# Shaping a nanobody against a DnaJ C-terminal domain

A glutamate on one of the target's strands sat cradled by the starting nanobody, hydrogen-bonded to the backbone along a stretch of its CDR2 loop. The target was a chaperone DnaJ C-terminal domain-containing protein from a Spirochaetaceae bacterium. All structures and binding outcomes here were computed, and none was measured in an experiment.

Target sequence: MNGGPPGDLYVYIHVLAHEYFERDGNDLYCVIPISVSQAALGAEIFVSTLKNSRKVKLKIPPGTQNSKMLRLKSEGVPYLHSPDRRGDLYIKILVEIPTKISSKARSLLQELGSVSEEQTSPRPVRLSDLR

Starting nanobody: QVQLQESGGGLVQAGGSLRLSCAVSGSISTANFMDWYRQAPGKQRELVASLMIRGSALYADSVKGRFTITRDNAKNTVYLQMNSLKPEDTAVYYCHATFIINKDTVDSAQYWGQGTQVTVSS

This is the structural model for those sequences.
Amino acid sequence: MNGGPPGDLYVYIHVLAHEYFERDGNDLYCVIPISVSQAALGAEIFVSTLKNSRKVKLKIPPGTQNSKMLRLKSEGVPYLHSPDRRGDLYIKILVEIPTKISSKARSLLQELGSVSEEQTSPRPVRLSDLR
Amino acid sequence: QVQLQESGGGLVQAGGSLRLSCAVSGSISTANFMDWYRQAPGKQRELVASLMIRGSALYADSVKGRFTITRDNAKNTVYLQMNSLKPEDTAVYYCHATFIINKDTVDSAQYWGQGTQVTVSS
């Protein structure tokens, strides 16, 4: 499905955006899940844009935390009077901690714990530091 | 300054309904994302529903068709209507908000509520 003229494209994009994207002005917003390993190590993933046949590379920085906001510039909605300009796509990252794991994955997580500086008696975070 | 306060939890029999509320105080703007998470005993916290600023919502597969997230902007309150409740829905439910502070630098702030217990008995 190719994009039509700018006017037709606006109507078509709005329908598609209700499945995955929310439009606010010329910007788009969505939520994309990633794994713990992708979040910790960083990754390059491919995300669908307004045109389902087109995917754009998104770099996930190492150490990405849950609900981190990322942006793909110019992957939003074209401006009505400057259709060669587009808004941006804002992405909220959802880091998924698995709830069921294989025995092999369990062993790997145990090894990760043994080499990590995990605290058995962590201190609570100061409430003044929460935002 | 921004504070989230959940309410509406309690004990309900399977097949019943509850409506959770999350009142947002201390914010001039509407959050870009208002989410409900839940955490069952012995399990990881999981996203249940997410409501974006213009009203689009997404749901975990396990609750689709049974739960509905909505917002009342006049009361600055987000709701989770939970129907056809199952014992598997027993959890502490947390409200979570994400505000984009600066679009150019992609700065954002996140806030959590303290949670409200939902218990679904057979």

Residues are numbered sequentially along each chain, without an antibody numbering scheme. The glutamate was the target's E22, near another acidic residue, D24. The site also included the target's Y29, V31, M69 and Y90, which offered nonpolar surface, and the positively charged K92. Each variant was built from the best design so far, called the parent, and compared with it.

## 1. Positions 58 and 111

Changing L to S at position 58 and Y to F at position 111 was predicted to be severely damaging. In CDR2, L58 had rested against the target's V31, while Y111 in CDR3 only grazed the target's R131. The variant yielded no reliable complex, so its contacts could not be read. Serine may have been too small and polar to cover a valine, but the mutations were not tested separately. Neither was kept.

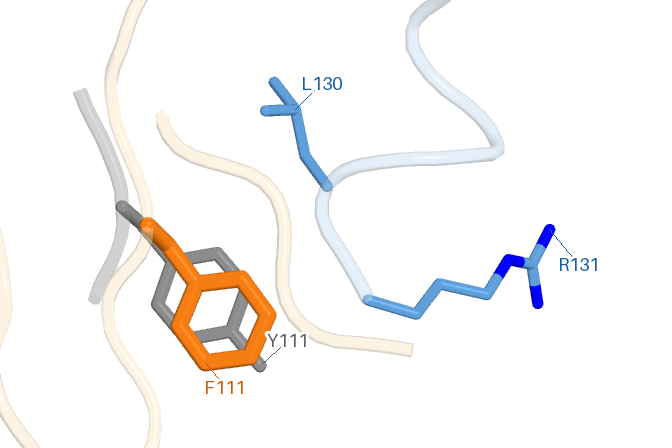
Y to F at position 111 near the target's L130 and R131, with the old side chain in gray, the new one in orange and target residues in blue. The close-ups each come from a single predicted structure, whose polar contacts are dashed; the text goes by what most predictions agree on, which may be fewer bonds.

## 2. Positions 35 and 54

With D to Q at position 35 and R to M at position 54, the nanobody was predicted to bind far worse. D35 in CDR1 had formed a salt bridge with the target's K92, and R54 in CDR2 had formed one with the target's D24. Both replacements were neutral, and no convincing binding mode emerged. Lost charge pairing was a plausible cause, though either mutation could have been responsible. The parent stayed.

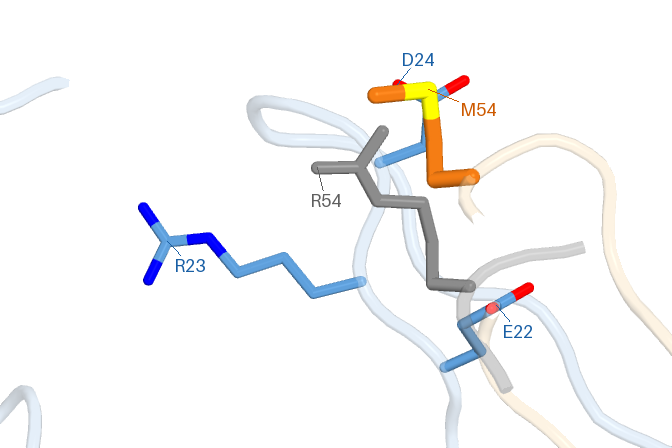
R to M at position 54 beside the target's E22, R23 and D24.

## 3. Position 100

The mutation I to L at position 100, in CDR3, was predicted to be advantageous. Isoleucine had packed against the target's Y29 and M69, whereas leucine lay against Y29 and Y90. The two side chains are the same size, but leucine branches farther from the backbone, which may have suited these aromatic rings. This variant became the parent.

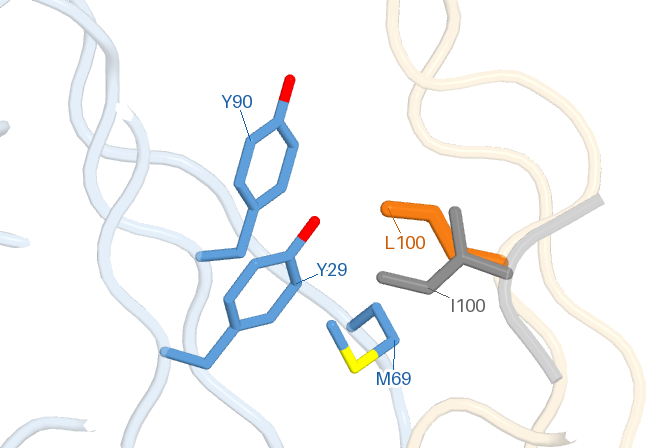
I to L at position 100 among the target's Y29, M69 and Y90.

## 4. Position 54

Swapping R to S at position 54 was expected to hurt badly. The CDR2 arginine had lain along the target's E22 and D24, bonding to E22 through its backbone and pairing with the charge of D24. With serine, the nanobody could not be placed with any confidence. This parent probably depended on the long side chain, on its only salt bridge to D24, or on both. Arginine was retained.

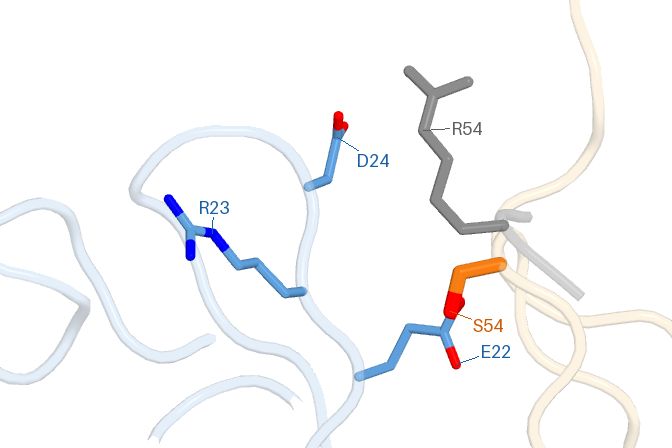
R to S at position 54 with the target's E22, R23 and D24.

## 5. Positions 58 and 98

Together, L to R at position 58 and T to I at position 98 were predicted to be damaging. Arginine still touched the target's V31, as leucine had. In CDR3, I98 kept threonine's contacts with the target's M69 and K92 and also reached S67, while the nanobody's S50 gained a hydrogen bond to K92.

These added contacts did not explain the decline. Placing a charge against a nonpolar valine may have been costly, but that was not isolated. Both mutations were dropped.

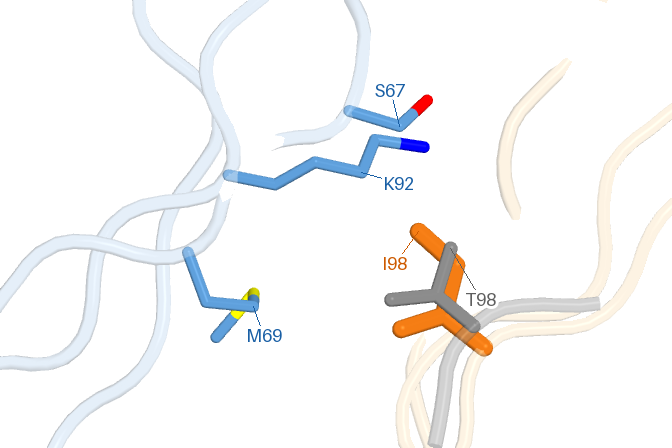
T to I at position 98 next to the target's S67, M69 and K92.

## 6. Positions 32 and 108

A variant carrying N to D at position 32 and S to G at position 108 was predicted to bind much worse. N32 in CDR1 had only brushed the target's Y29, and S108 in CDR3 had leaned on the target's M69. No dependable structure of the complex resulted. Aspartate may have been unwelcome near an acidic part of the target, or glycine may have loosened CDR3. The parent was unchanged.

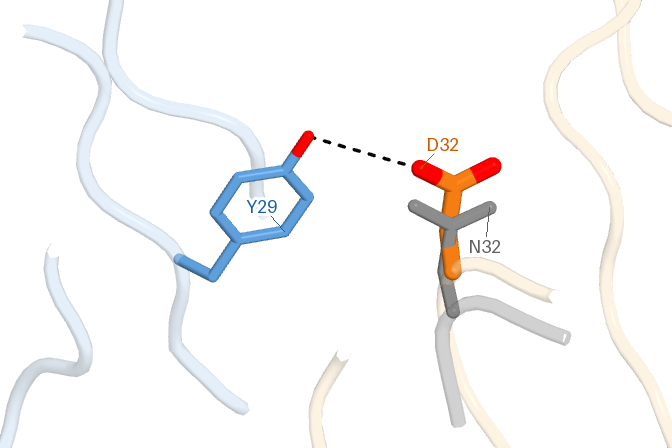
N to D at position 32 near the target's Y29.

## 7. Positions 53 and 98

Combining I to R at position 53 with T to L at position 98 was expected to help. In CDR2, R53 preserved isoleucine's backbone hydrogen bond to the target's E22 and added a salt bridge with D24. L98 covered the target's M69 and K92, as threonine had. Elsewhere in the nanobody, S50 gained a hydrogen bond to K92, and F33 lost touch with the target's Y29.

Extra positive charge plausibly suited the acidic patch, and leucine may have better matched the methionine and the lysine's hydrocarbon stem. Their separate contributions were unknown, and both were carried forward.

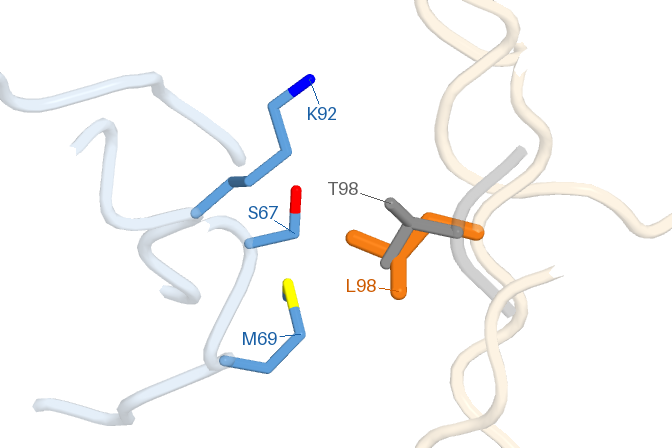
T to L at position 98 alongside the target's S67, M69 and K92.

## 8. Positions 52 and 58

The nanobody was predicted to bind better with M to F at position 52 and L to I at position 58, both in CDR2. In the parent, M52 contacted the target's E22 and C30. Phenylalanine spread across those residues and onto Y29 and V31. I58 maintained leucine's contact with V31, and the nanobody's L100 picked up the target's M69.

A broad, rigid ring may have filled this surface more completely than methionine, although the isoleucine could also have contributed. The pair entered the new parent.

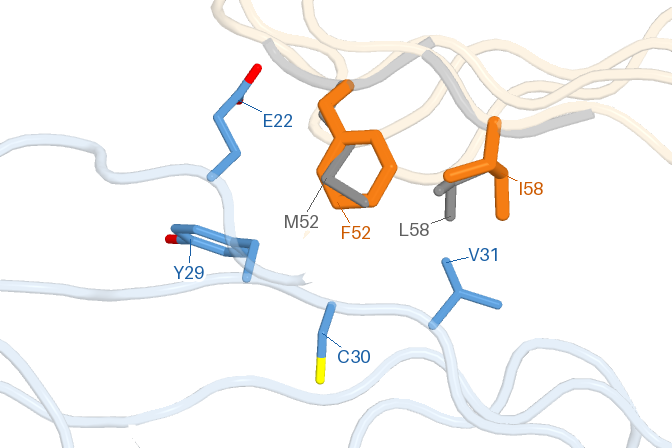
M to F at position 52 and L to I at position 58 against the target's E22, Y29, C30 and V31.

## 9. Positions 52 and 100

Reverting F to M at position 52 and L to I at position 100 was expected to hurt. Methionine held on to the target's E22, Y29 and C30 but did not reach V31. Isoleucine added the target's Y29 to leucine's contacts with M69 and Y90, and the nanobody's L98 gained the target's S67. The result agreed with the earlier gains at these positions, suggesting that fit mattered more than simply touching more residues. F52 and L100 stayed.

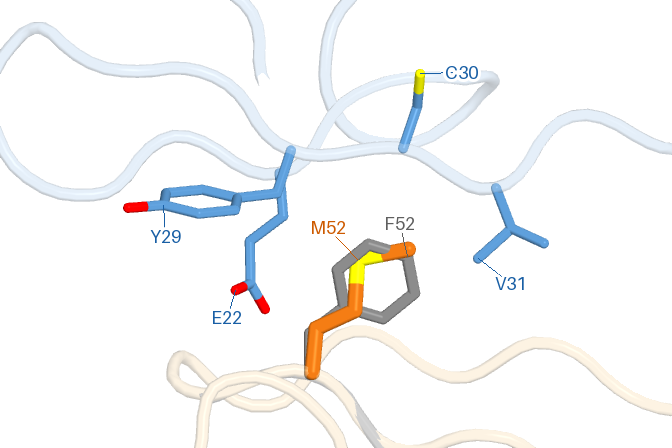
F to M at position 52 facing the target's E22, Y29, C30 and V31.

## 10. Position 56

Changing S to A at position 56, in CDR2, was predicted to be tolerated, with essentially no change in binding. Alanine lost the side-chain hydrogen bond to the target's E22 but preserved the backbone bond and the packing. The nanobody's F33 also regained the target's Y29. The hydroxyl therefore appeared dispensable, perhaps because the loop's backbone already held the glutamate. With nothing gained overall, serine remained.

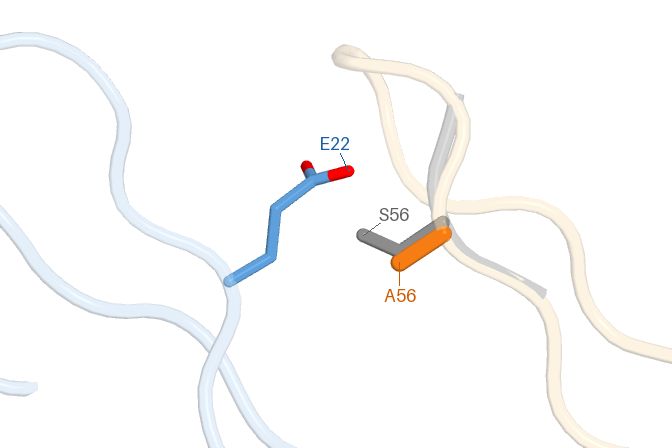
S to A at position 56 beside the target's E22.

## 11. Positions 104 and 106

Two CDR3 mutations, D to E at position 104 and V to G at position 106, were predicted to be damaging. Glutamate kept aspartate's backbone hydrogen bond to the target's R71. Valine had packed against the target's M69, L70 and R71, but glycine made only faint contact with M69. The nanobody's K103 also lost its hydrogen bond to the target's Y29, while F33 gained contact with that ring.

Removing valine's packing seemed the likelier cause, though it was not tested alone. Neither mutation was adopted.

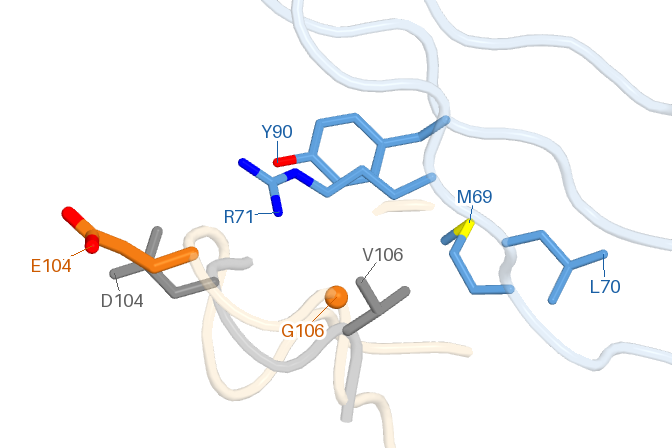
V to G at position 106 and D to E at position 104 with the target's M69, L70, R71 and Y90.

## 12. Position 54

The mutation R to L at position 54 was predicted to leave binding about the same. Leucine gave up the salt bridge with the target's D24, yet still packed against E22 and D24 and kept the backbone bond to E22.

Why would leucine pass where serine had not? It has more bulk, and this parent also had R53 to pair with D24. Either difference could have mattered, and the neighboring arginine was likewise missing when methionine was tried. The parent kept R54.

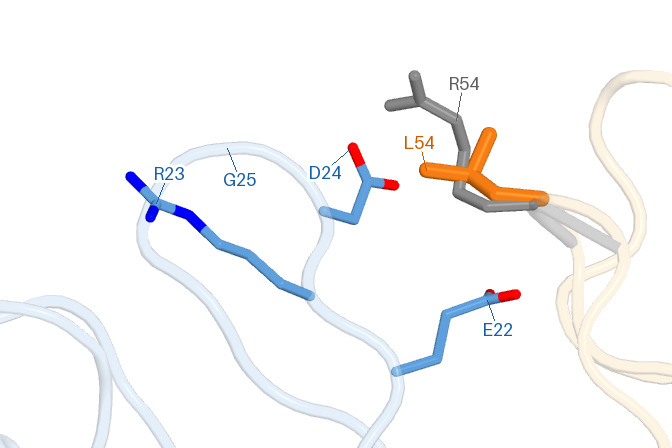
R to L at position 54 near the target's E22, R23, D24 and G25.

## 13. Positions 52 and 58

Introducing F to G at position 52 and I to H at position 58 was expected to hurt severely. Where phenylalanine had spanned the target's E22, Y29, C30 and V31, glycine scarcely reached E22. Histidine lost isoleucine's hold on V31 and found no consistent partner. The nanobody's R54 also stopped packing against the target's D24. Together, the mutations appeared to strip away the nonpolar support of CDR2, and both were discarded.

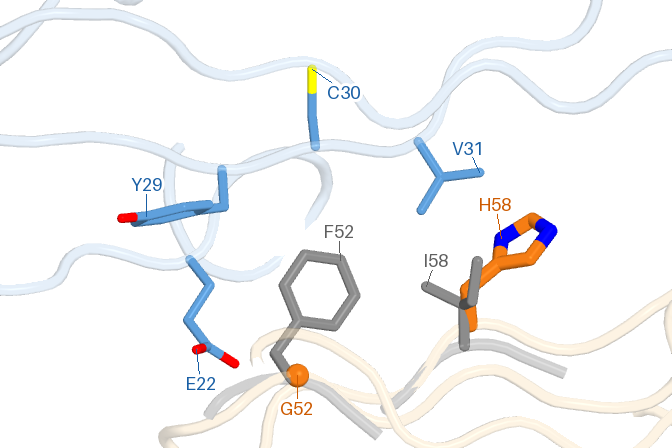
F to G at position 52 and I to H at position 58 opposite the target's E22, Y29, C30 and V31.

## 14. Position 54

Replacing R to K at position 54 was predicted to be tolerated, with no clear gain or loss. Lysine reproduced arginine's backbone bond to the target's E22, its packing against E22 and D24, and its salt bridge with D24. Another long, positive side chain apparently served equally well, and the parent stood.

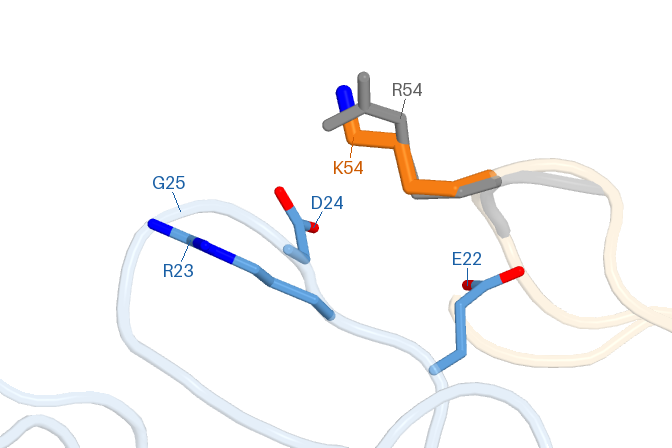
R to K at position 54 alongside the target's E22, R23, D24 and G25.

## 15. Positions 55 and 98

The pairing of G to Y at position 55 and L to F at position 98 was predicted to be highly damaging. G55 in CDR2 had bonded to the target's E22 through its backbone, and L98 in CDR3 had sat against the target's M69 and K92. The variant had no credible docked arrangement. Glycine can adopt backbone angles that strain other residues, so tyrosine may have distorted the loop. Alternatively, phenylalanine may have crowded the interface. Neither was kept.

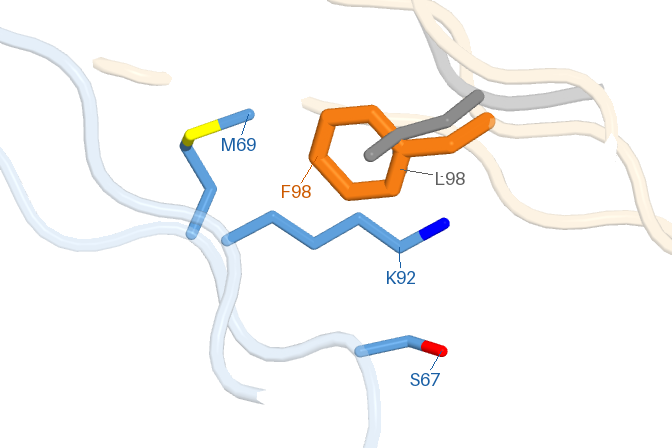
L to F at position 98 by the target's S67, M69 and K92.

## 16. Position 54

With R to F at position 54, predicted binding was roughly unchanged. Like leucine, phenylalanine lost the salt bridge with the target's D24 while retaining the backbone bond to E22 and the packing against both. The nanobody's F33 and L100 also gained contact with the target's Y29. This supported the inference that, with R53 present, a sizeable side chain here did not need a charge. Arginine stayed in place.

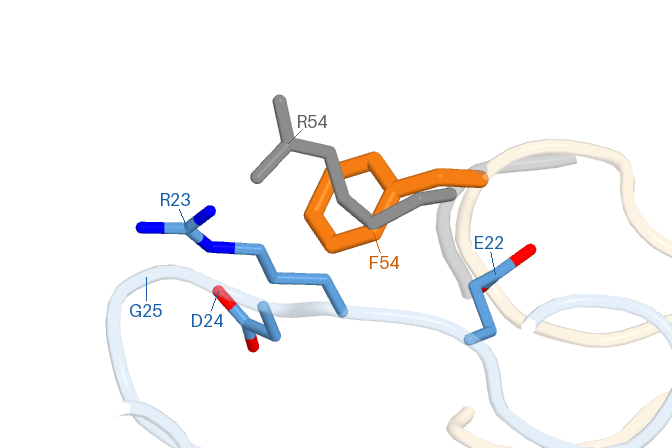
R to F at position 54 next to the target's E22, R23, D24 and G25.

## What this target wants from a binder

The best design was variant 8, which differed from the start in carrying F52, R53, I58, L98 and L100. It was predicted to bind far better than the starting nanobody, although confidence in its modelled interface was only moderate.

Final nanobody: QVQLQESGGGLVQAGGSLRLSCAVSGSISTANFMDWYRQAPGKQRELVASLFRRGSAIYADSVKGRFTITRDNAKNTVYLQMNSLKPEDTAVYYCHALFLINKDTVDSAQYWGQGTQVTVSS

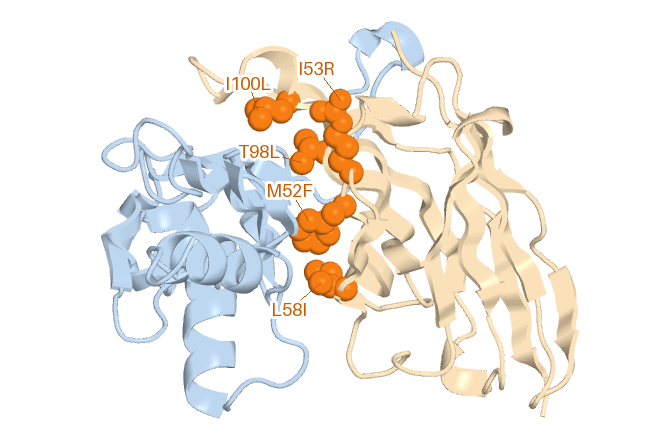
The whole final complex, with the target in pale blue, the nanobody in pale orange and side chains that differ from the start as orange spheres.

The predictions favored a CDR2 whose backbone, from position 53 to 56, held the target's E22, with positive charge nearby for D24. Once R53 was present, position 54 accepted lysine, leucine or phenylalanine as well as arginine. Position 56 did not need its hydroxyl.

They also favored well-fitted nonpolar side chains: phenylalanine at 52 across the target's Y29, C30 and V31, and isoleucine or leucine at 58 against V31. In CDR3, the preferred residues were leucine at 98 against the target's M69 and K92, leucine at 100 against M69 and Y90, and valine at 106 along M69 to R71. The nanobody's D35 and K103 formed salt bridges with the target's K92 and D27, respectively, though neither was tested alone.

The predictions argued against serine at 54, at least without R53. They also disfavored variants with glycine at 52, 106 or 108, polar or charged residues at 58, aromatic rings at 55 and 98, aspartate at 32, or glutamine at 35. Those warnings came from paired mutations, so each remained tentative on its own.